Researcher: A tryptophan sits among histidines and arginines at this site on the metal-binding domain-containing protein, a bacterial member of the mycothiol-dependent maleylpyruvate isomerase family.

The target sequence is MTDPESLVARLDVIEARLAAHTDSERPGLTRADEGTGERWEAGQVWAHLAEFPAYWVGQIRAILAARAGGEPEPIPFGRTKADPGRAAAIEAHRRDDPPALLRDVRAGIAAAAALCRSLSTDEWQASGAHPTRGAITVSTIVERFLVDHLEEHAAQLDELAG

The starting minibinder is MKTQYEQIQEAVAGFSDEEKKLYKIISGSNSSGFTPLKDLESMVKYFKKKYGKDPSEKFKDFYEKFAKKPD

Co-folded model of the target and the binder:
Amino acid sequence: MTDPESLVARLDVIEARLAAHTDSERPGLTRADEGTGERWEAGQVWAHLAEFPAYWVGQIRAILAARAGGEPEPIPFGRTKADPGRAAAIEAHRRDDPPALLRDVRAGIAAAAALCRSLSTDEWQASGAHPTRGAITVSTIVERFLVDHLEEHAAQLDELAG
Amino acid sequence: MKTQYEQIQEAVAGFSDEEKKLYKIISGSNSSGFTPLKDLESMVKYFKKKYGKDPSEKFKDFYEKFAKKPD
Repeated sequence: MTDPESLVARLDVIEARLAAHTDSERPGLTRADEGTGERWEAGQVWAHLAEFPAYWVGQIRAILAARAGGEPEPIPFGRTKADPGRAAAIEAHRRDDPPALLRDVRAGIAAAAALCRSLSTDEWQASGAHPTRGAITVSTIVERFLVDHLEEHAAQLDELAG
Repeated sequence: MKTQYEQIQEAVAGFSDEEKKLYKIISGSNSSGFTPLKDLESMVKYFKKKYGKDPSEKFKDFYEKFAKKPD
């Protein structure tokens, strides 16, 4: 059983970790992505961080709304790296100021934390059908697509800082 | 150099009509009535069953690079 308090505690740590990076320059490129081979500048990491938490929170809420309306599980949701909106958001914001992007990241983290606190046991076990992952529970979506994902990109910024 | 957005747009412009239909499923743009396509073999089998032919090498490369992994 997923522990919502543990997930919220991890989100709080992530927020503080990311805030520390707005105080310093992050030159250089990330390690190459295993799939695409792409290496990112810090601005691309920030732009992605600013976009994806709200996206996945919205997707989880859409799963739960459809479930409440009687749609059978697993309920279709989500995206892959092939999504043009994902790539467009990164390119649109890659040169924005990190403090401005941090506000968006904080809003996304707050939405994720509020979601974690609001879900019933049955809602944590509800399932979505991801285009290339198949059936996965809301619990797994929160842990892997939100919390782990945020930690991975925070680690990218740590690494750029040296 | 080309952004990921430009790379995706250029690749999709070169896909067949059948490949464009599957692209909408694997990108997440059309989630209704889909089958999970977790690896290349599953995707090729699905495409062949549905459209009666193999997908192009370009489409297979695109799947491996961009589509099979979640965000």

How do they meet?

Modeller: Every structure and effect on binding here is a computed judgement, not a measurement. The binder's terminal Asp71 reaches the target's Trp56, Arg79 and Arg86. Its helices gather around the target's loop at Thr80 to Ala82, while one of its own loops lies along the target's Pro131 to Gly134.

Researcher: Taking substitutions in the binder one mutant at a time, what does Ser27 to Arg do?

Modeller: It gives a large predicted loss. Ser27, in helix 2, rests against the target's Ala82 and makes a backbone hydrogen bond with Thr80. The mutant has no reliable placement, perhaps because arginine is too bulky for such a close approach. The start remains the running best.

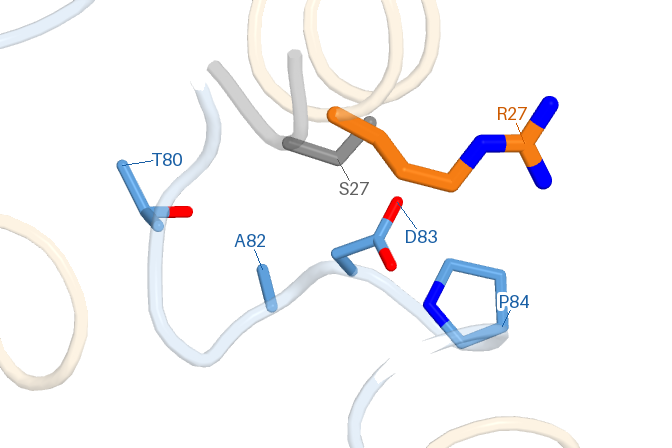
Ser27 to Arg overlaid on the earlier pose near Thr80 and Ala82, with the old side chain gray, the new orange and target residues blue. The close-ups each come from a single predicted structure, whose polar contacts are dashed; the discussion ignores those that don't recur across predictions.

Researcher: What about Ile26 to Val with Ser42 to Glu?

Modeller: Predicted affinity rises, and this pair becomes the running best. Valine keeps the backbone hydrogen bond from helix 2 to the target's Thr80, while position 42, in helix 3, has no lasting target contact either way. Elsewhere, the binder's Phe34 leaves Ala129 and its Lys69 loses a salt bridge to Glu34. The contacts don't explain the gain, and neither substitution can be credited alone.

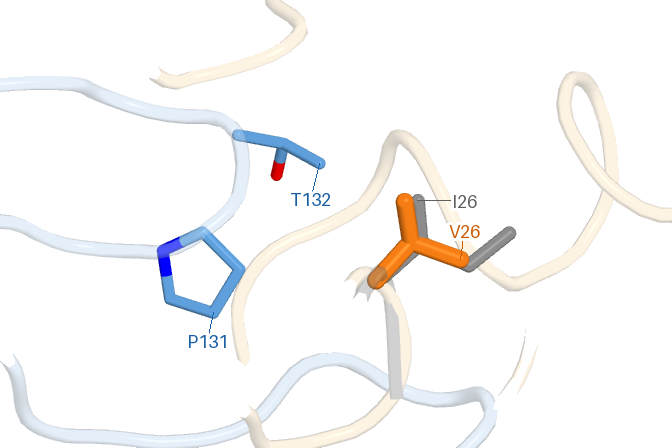
Ile26 to Val, with the target's Pro131 and Thr132.

Researcher: And Phe66 to Val?

Modeller: The predicted effect is strongly negative. From helix 4, both side chains touch the target's Thr36, Lys81 and Ala82. Valine probably fills that space less well than an aromatic ring, despite new backbone hydrogen bonds nearby.

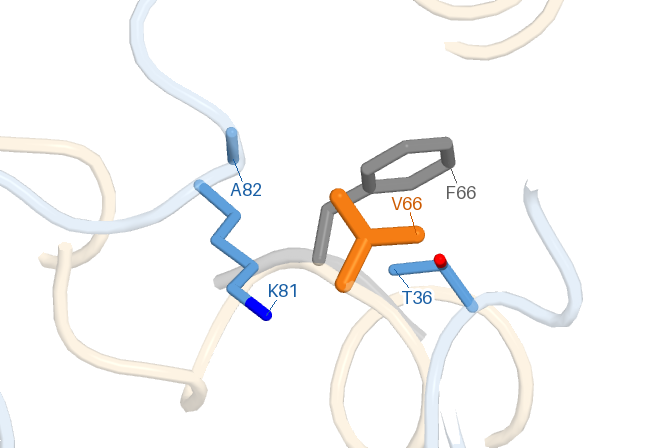
Phe66 to Val beside the target's Thr36, Lys81 and Ala82.

Researcher: How does Ser27 to Pro fare with Pro70 to Arg?

Modeller: Predicted affinity falls sharply. Ser27 bonds to the target's Thr80, and Pro70, in the binder's tail, lies against Arg133 and Phe145; the mutant finds no dependable pose. Proline lacks a backbone NH and could distort helix 2, but the two effects aren't separated.

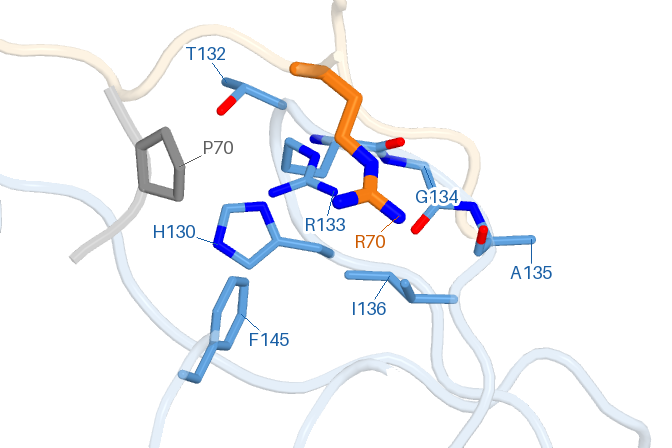
Pro70 to Arg overlaid on the earlier pose near the target's Arg133 and Phe145.

Researcher: What comes of Lys69 to His?

Modeller: A predicted loss. This tail position still touches the target's Gly35 and Lys81 and keeps its backbone bond to Lys81. Histidine is shorter and mostly uncharged, which may matter near the target's Glu34, but the contacts show no clear cause.

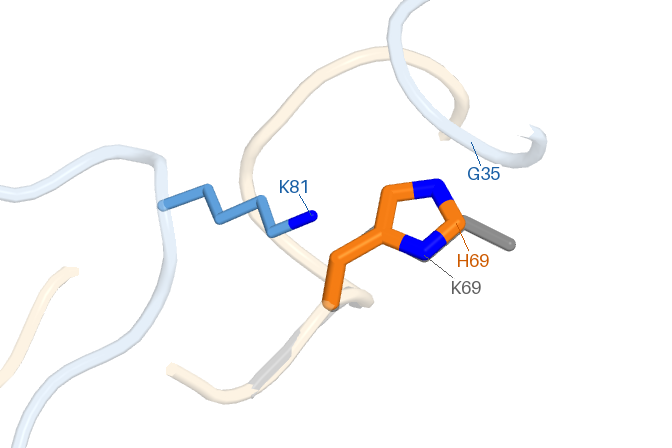
Lys69 to His beside the target's Gly35 and Lys81.

Researcher: And Thr3 to Ile?

Modeller: That brings a large predicted loss. Thr3, just before helix 1, sits against the target's Glu91, and with isoleucine the binder cannot be placed with confidence. A small polar group may suit this charged surface better, or help start the helix.

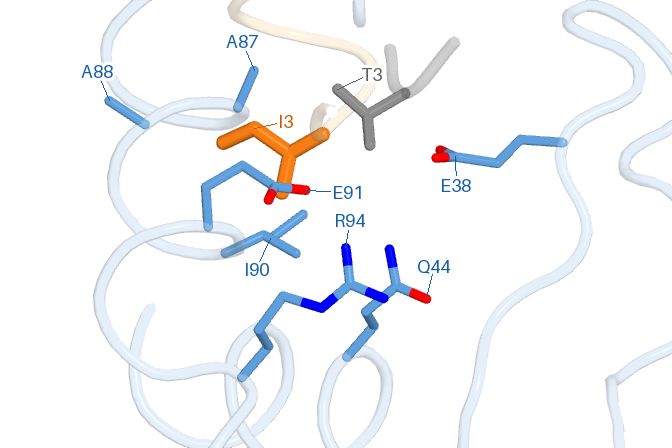
Thr3 to Ile overlaid on the earlier pose near the target's Glu38, Glu91 and Arg94.

Researcher: Does Met1 to Arg change anything?

Modeller: Predicted affinity falls. Neither residue holds a steady target contact at the binder's N-terminus, so the cause is unclear.

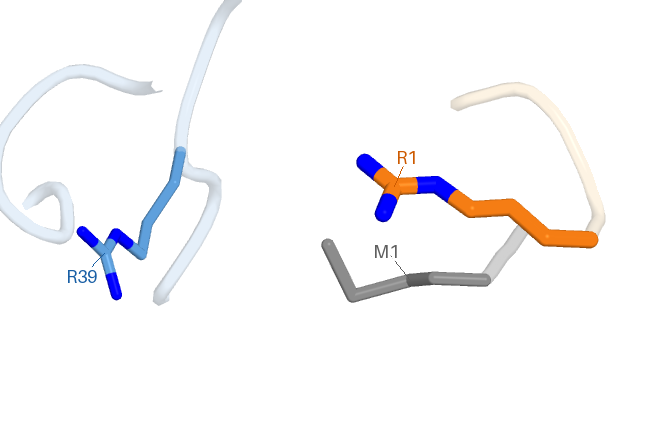
Met1 to Arg near the target's Arg39, with the old binder overlaid on the new pose.

Researcher: What about Asn30 to Asp?

Modeller: The predicted effect is positive, making this the running best. Position 30, in the loop after helix 2, makes no persistent target contact before or after, but the binder's Phe34 regains the target's Ala129. The added charge may act indirectly on the loop's shape.

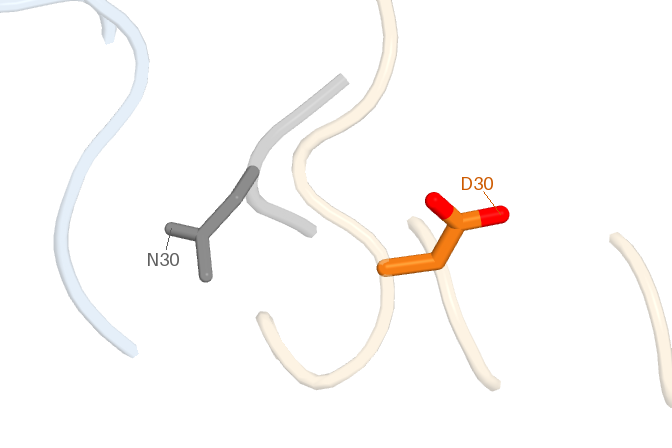
Asn30 to Asp, with the old binder overlaid on the new pose and no target residue close enough to draw.

Researcher: And Tyr5 to Trp?

Modeller: There is a predicted loss. Tyr5, in helix 1, covers the target's Ala87 and Ala88. Tryptophan also reaches Glu91, but the binder's Ala67 loses its backbone hydrogen bond to Thr132. The larger ring may nudge the binder out of position.

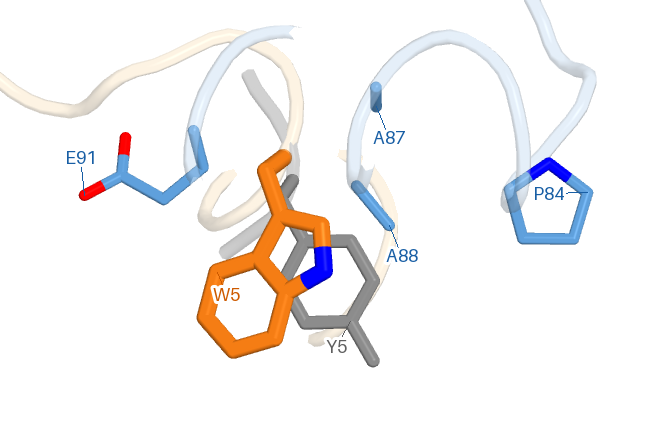
Tyr5 to Trp against the target's Ala87, Ala88 and Glu91.

Researcher: How does Lys38 to Leu fare?

Modeller: Predicted affinity falls steeply. Lys38 lies along the target's Arg133 from a binder loop, and the mutant has no trustworthy pose. Branched, hydrophobic leucine may suit this polar edge less than flexible lysine does.

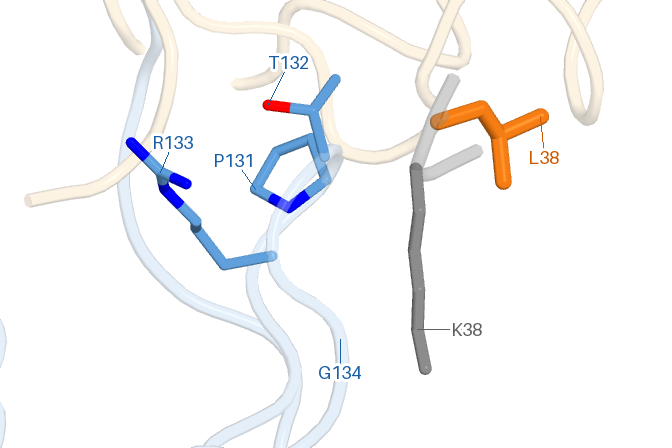
Lys38 to Leu overlaid on the earlier pose beside the target's Pro131 to Gly134.

Researcher: What does Ser31 to Arg do?

Modeller: It gives a predicted gain and becomes the running best. Serine, in the loop after helix 2, only grazes the target's Pro76. Arginine lies across Pro76 and Phe77 and hydrogen bonds to Gln59 and the Gly78 backbone, so its reach and polar tip plausibly explain the gain. The binder's Met1 also picks up the target's Gly37, and its Gln7 bonds to the Thr36 backbone.

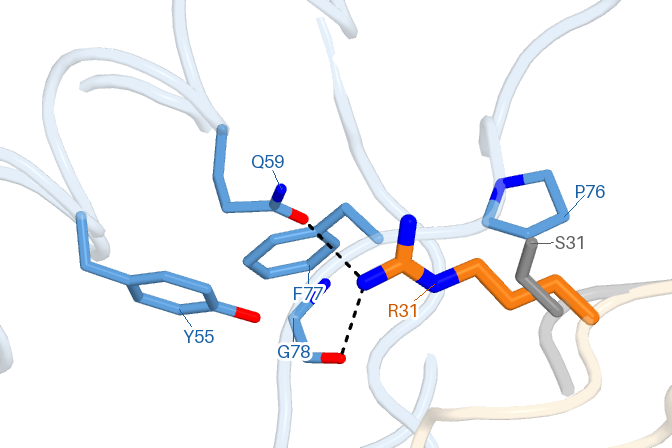
Ser31 to Arg with the target's Gln59, Pro76, Phe77 and Gly78.

Researcher: And Lys69 to Arg with Pro70 to Arg?

Modeller: Predicted affinity is about level, so the running best stands. Arg69 trades a backbone bond to the target's Lys81 for a salt bridge with Glu34. Arg70 gives up Arg133 and Phe145 for a salt bridge with Glu152. These exchanges may cancel, and the result hints that Pro27 was the problem in the earlier pair.

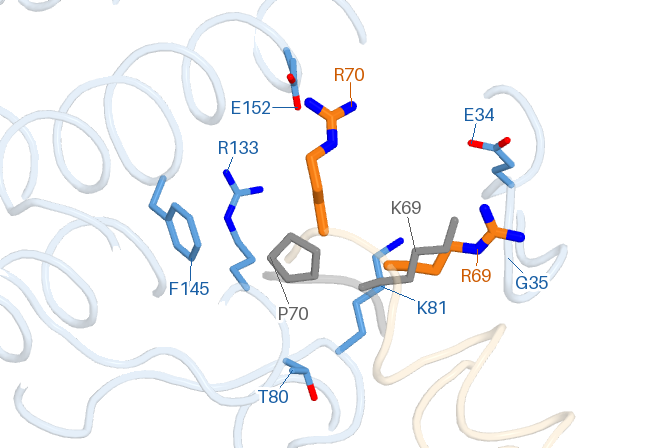
Lys69 to Arg and Pro70 to Arg among the target's Glu34, Lys81, Arg133, Phe145 and Glu152.

Researcher: What about Asp71 to Ser?

Modeller: The predicted effect is negative. Aspartate forms salt bridges with the target's Arg79 and Arg86 and hydrogen bonds with Trp56 and, through its backbone, His149. Serine only touches Lys81. This arginine-lined pocket probably favors an acidic side chain.

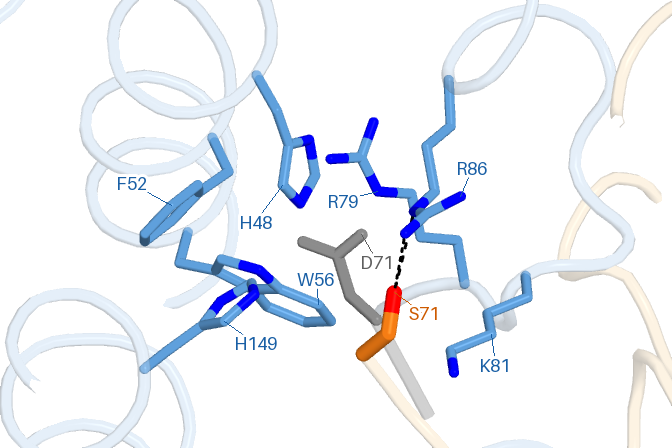
Asp71 to Ser with the target's Trp56, Arg79, Lys81, Arg86 and His149.

Researcher: And Lys68 to Val?

Modeller: A large predicted loss follows. Lys68, in helix 4, merely brushes the target's Thr132, and valine has no stable contact. Yet the pose shifts, and the binder's Met1 and Gln4 lose Gly37 and Thr36. Valine is a poor helix former, so the damage may be structural.

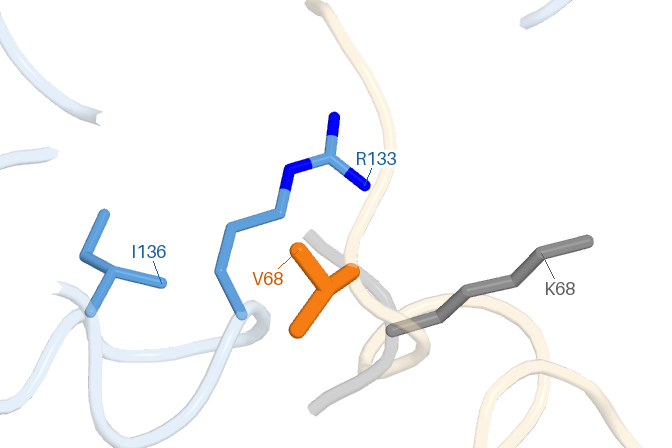
Lys68 to Val near the target's Arg133 and Ile136, with the old binder overlaid on the new pose.

Researcher: How do Lys2 to Asn and Thr3 to Asn fare together?

Modeller: Predicted affinity falls. Position 2 loses a faint touch on the target's Glu38, while Asn3 still meets Glu91. Neighbouring binder contacts with Thr36 and Gly37 disappear, and the binder's Asp71 comes near the like-charged Glu51. Either substitution could be responsible.

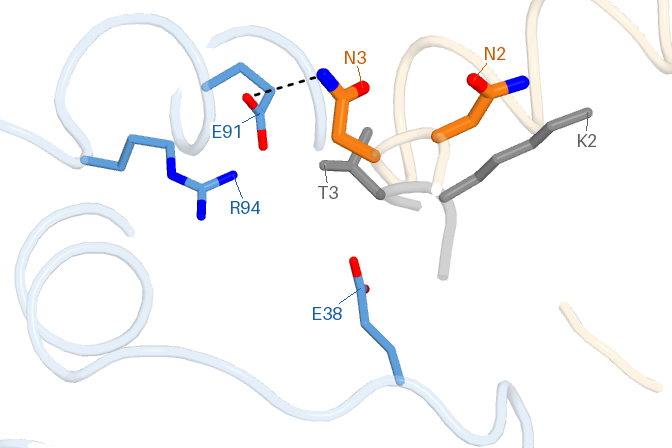
Lys2 to Asn and Thr3 to Asn near the target's Glu38, Glu91 and Arg94.

Researcher: What comes of Gln7 to Glu?

Modeller: A predicted loss. From helix 1, Gln7 hydrogen bonds to the target's Thr36 backbone. Glutamate loses that bond, probably because it cannot donate hydrogen to a carbonyl, and the binder's Gln4 lets go of Thr36 too.

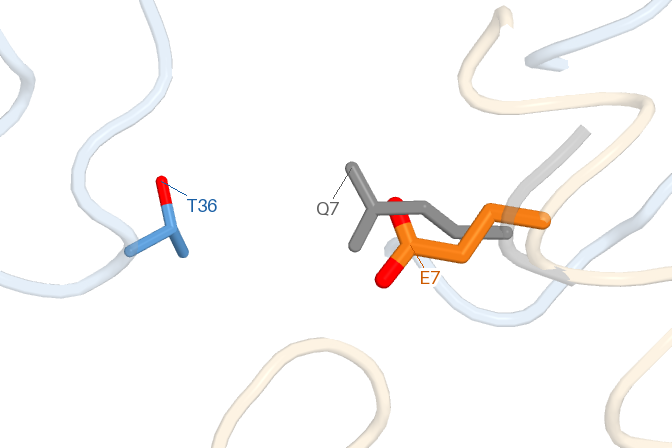
Gln7 to Glu beside the target's Thr36.

Researcher: And Tyr23 to Gln?

Modeller: The predicted effect is roughly neutral, and tyrosine stays. Glutamine keeps the hydrogen bond from helix 2 to the target's Ala82 backbone without the ring's packing, while the binder's Ser27 gains Asp83. The bond may matter more than the ring.

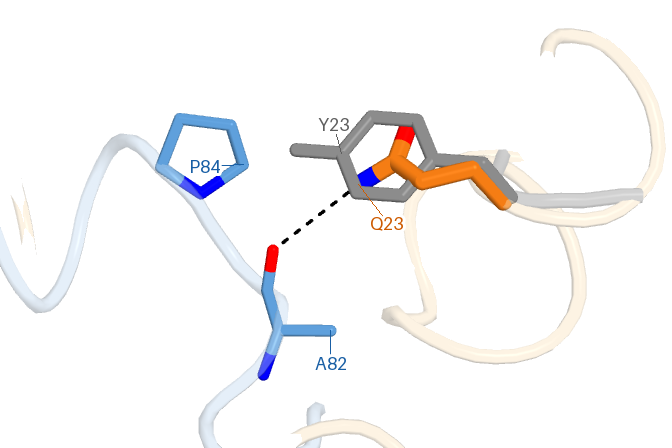
Tyr23 to Gln near the target's Ala82 and Pro84.

Researcher: What about Val12 to Ile with Lys69 to Ser?

Modeller: Predicted affinity falls. Position 12, in helix 1, stays clear of the target, and Ser69 keeps lysine's contacts with the target's Lys81. The binder's Pro70 gains His130, but its Met1 and Gln7 lose Gly37 and Thr36. Together with the histidine and arginine mutants, this suggests position 69 prefers a long cationic side chain, though Ile12 may contribute.

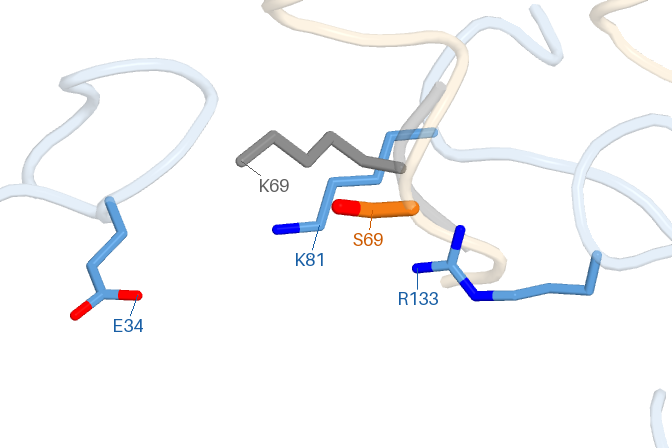
Lys69 to Ser near the target's Glu34, Lys81 and Arg133.

Researcher: Which design is best overall?

Modeller: The one carrying Ile26 to Val, Ser42 to Glu, Asn30 to Asp and Ser31 to Arg. It has a confidently modelled interface and a large predicted gain over the start.

Its sequence is MKTQYEQIQEAVAGFSDEEKKLYKIVSGSDRSGFTPLKDLEEMVKYFKKKYGKDPSEKFKDFYEKFAKKPD

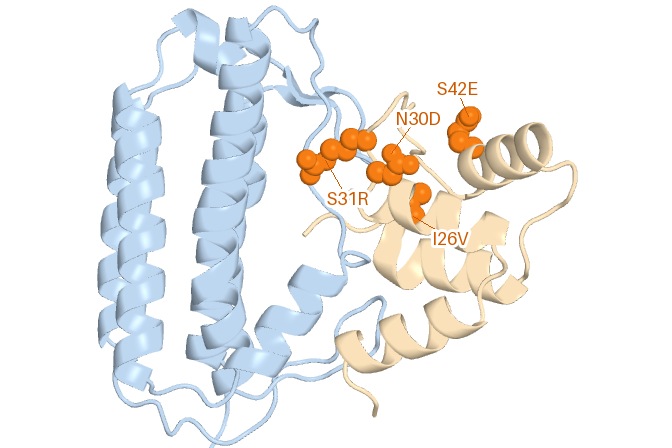
The whole final complex, target pale blue and binder pale orange, with side chains that differ from the start as orange spheres.

Researcher: So what does this target want from a binder?

Modeller: The predictions favor a close fit around the target's Thr80 to Ala82, using a small serine at binder position 27, an aromatic ring at 66 and a hydrogen bond donor at 23. They favor acidic Asp71 for the target's Arg79 and Arg86, long Arg31 reaching Gln59 and Pro76 to Gly78, and Gln7's amide for the Thr36 backbone. Asp30 and the Val26 and Glu42 pair help for less evident reasons.

They also favor keeping the binder's Met1, Thr3 and Tyr5, lysine at 38 and 68, and probably a long positive side chain at 69. They argue against bulk or proline at 27, a larger ring at 5, and branched hydrophobic residues at 3, 38 or 68.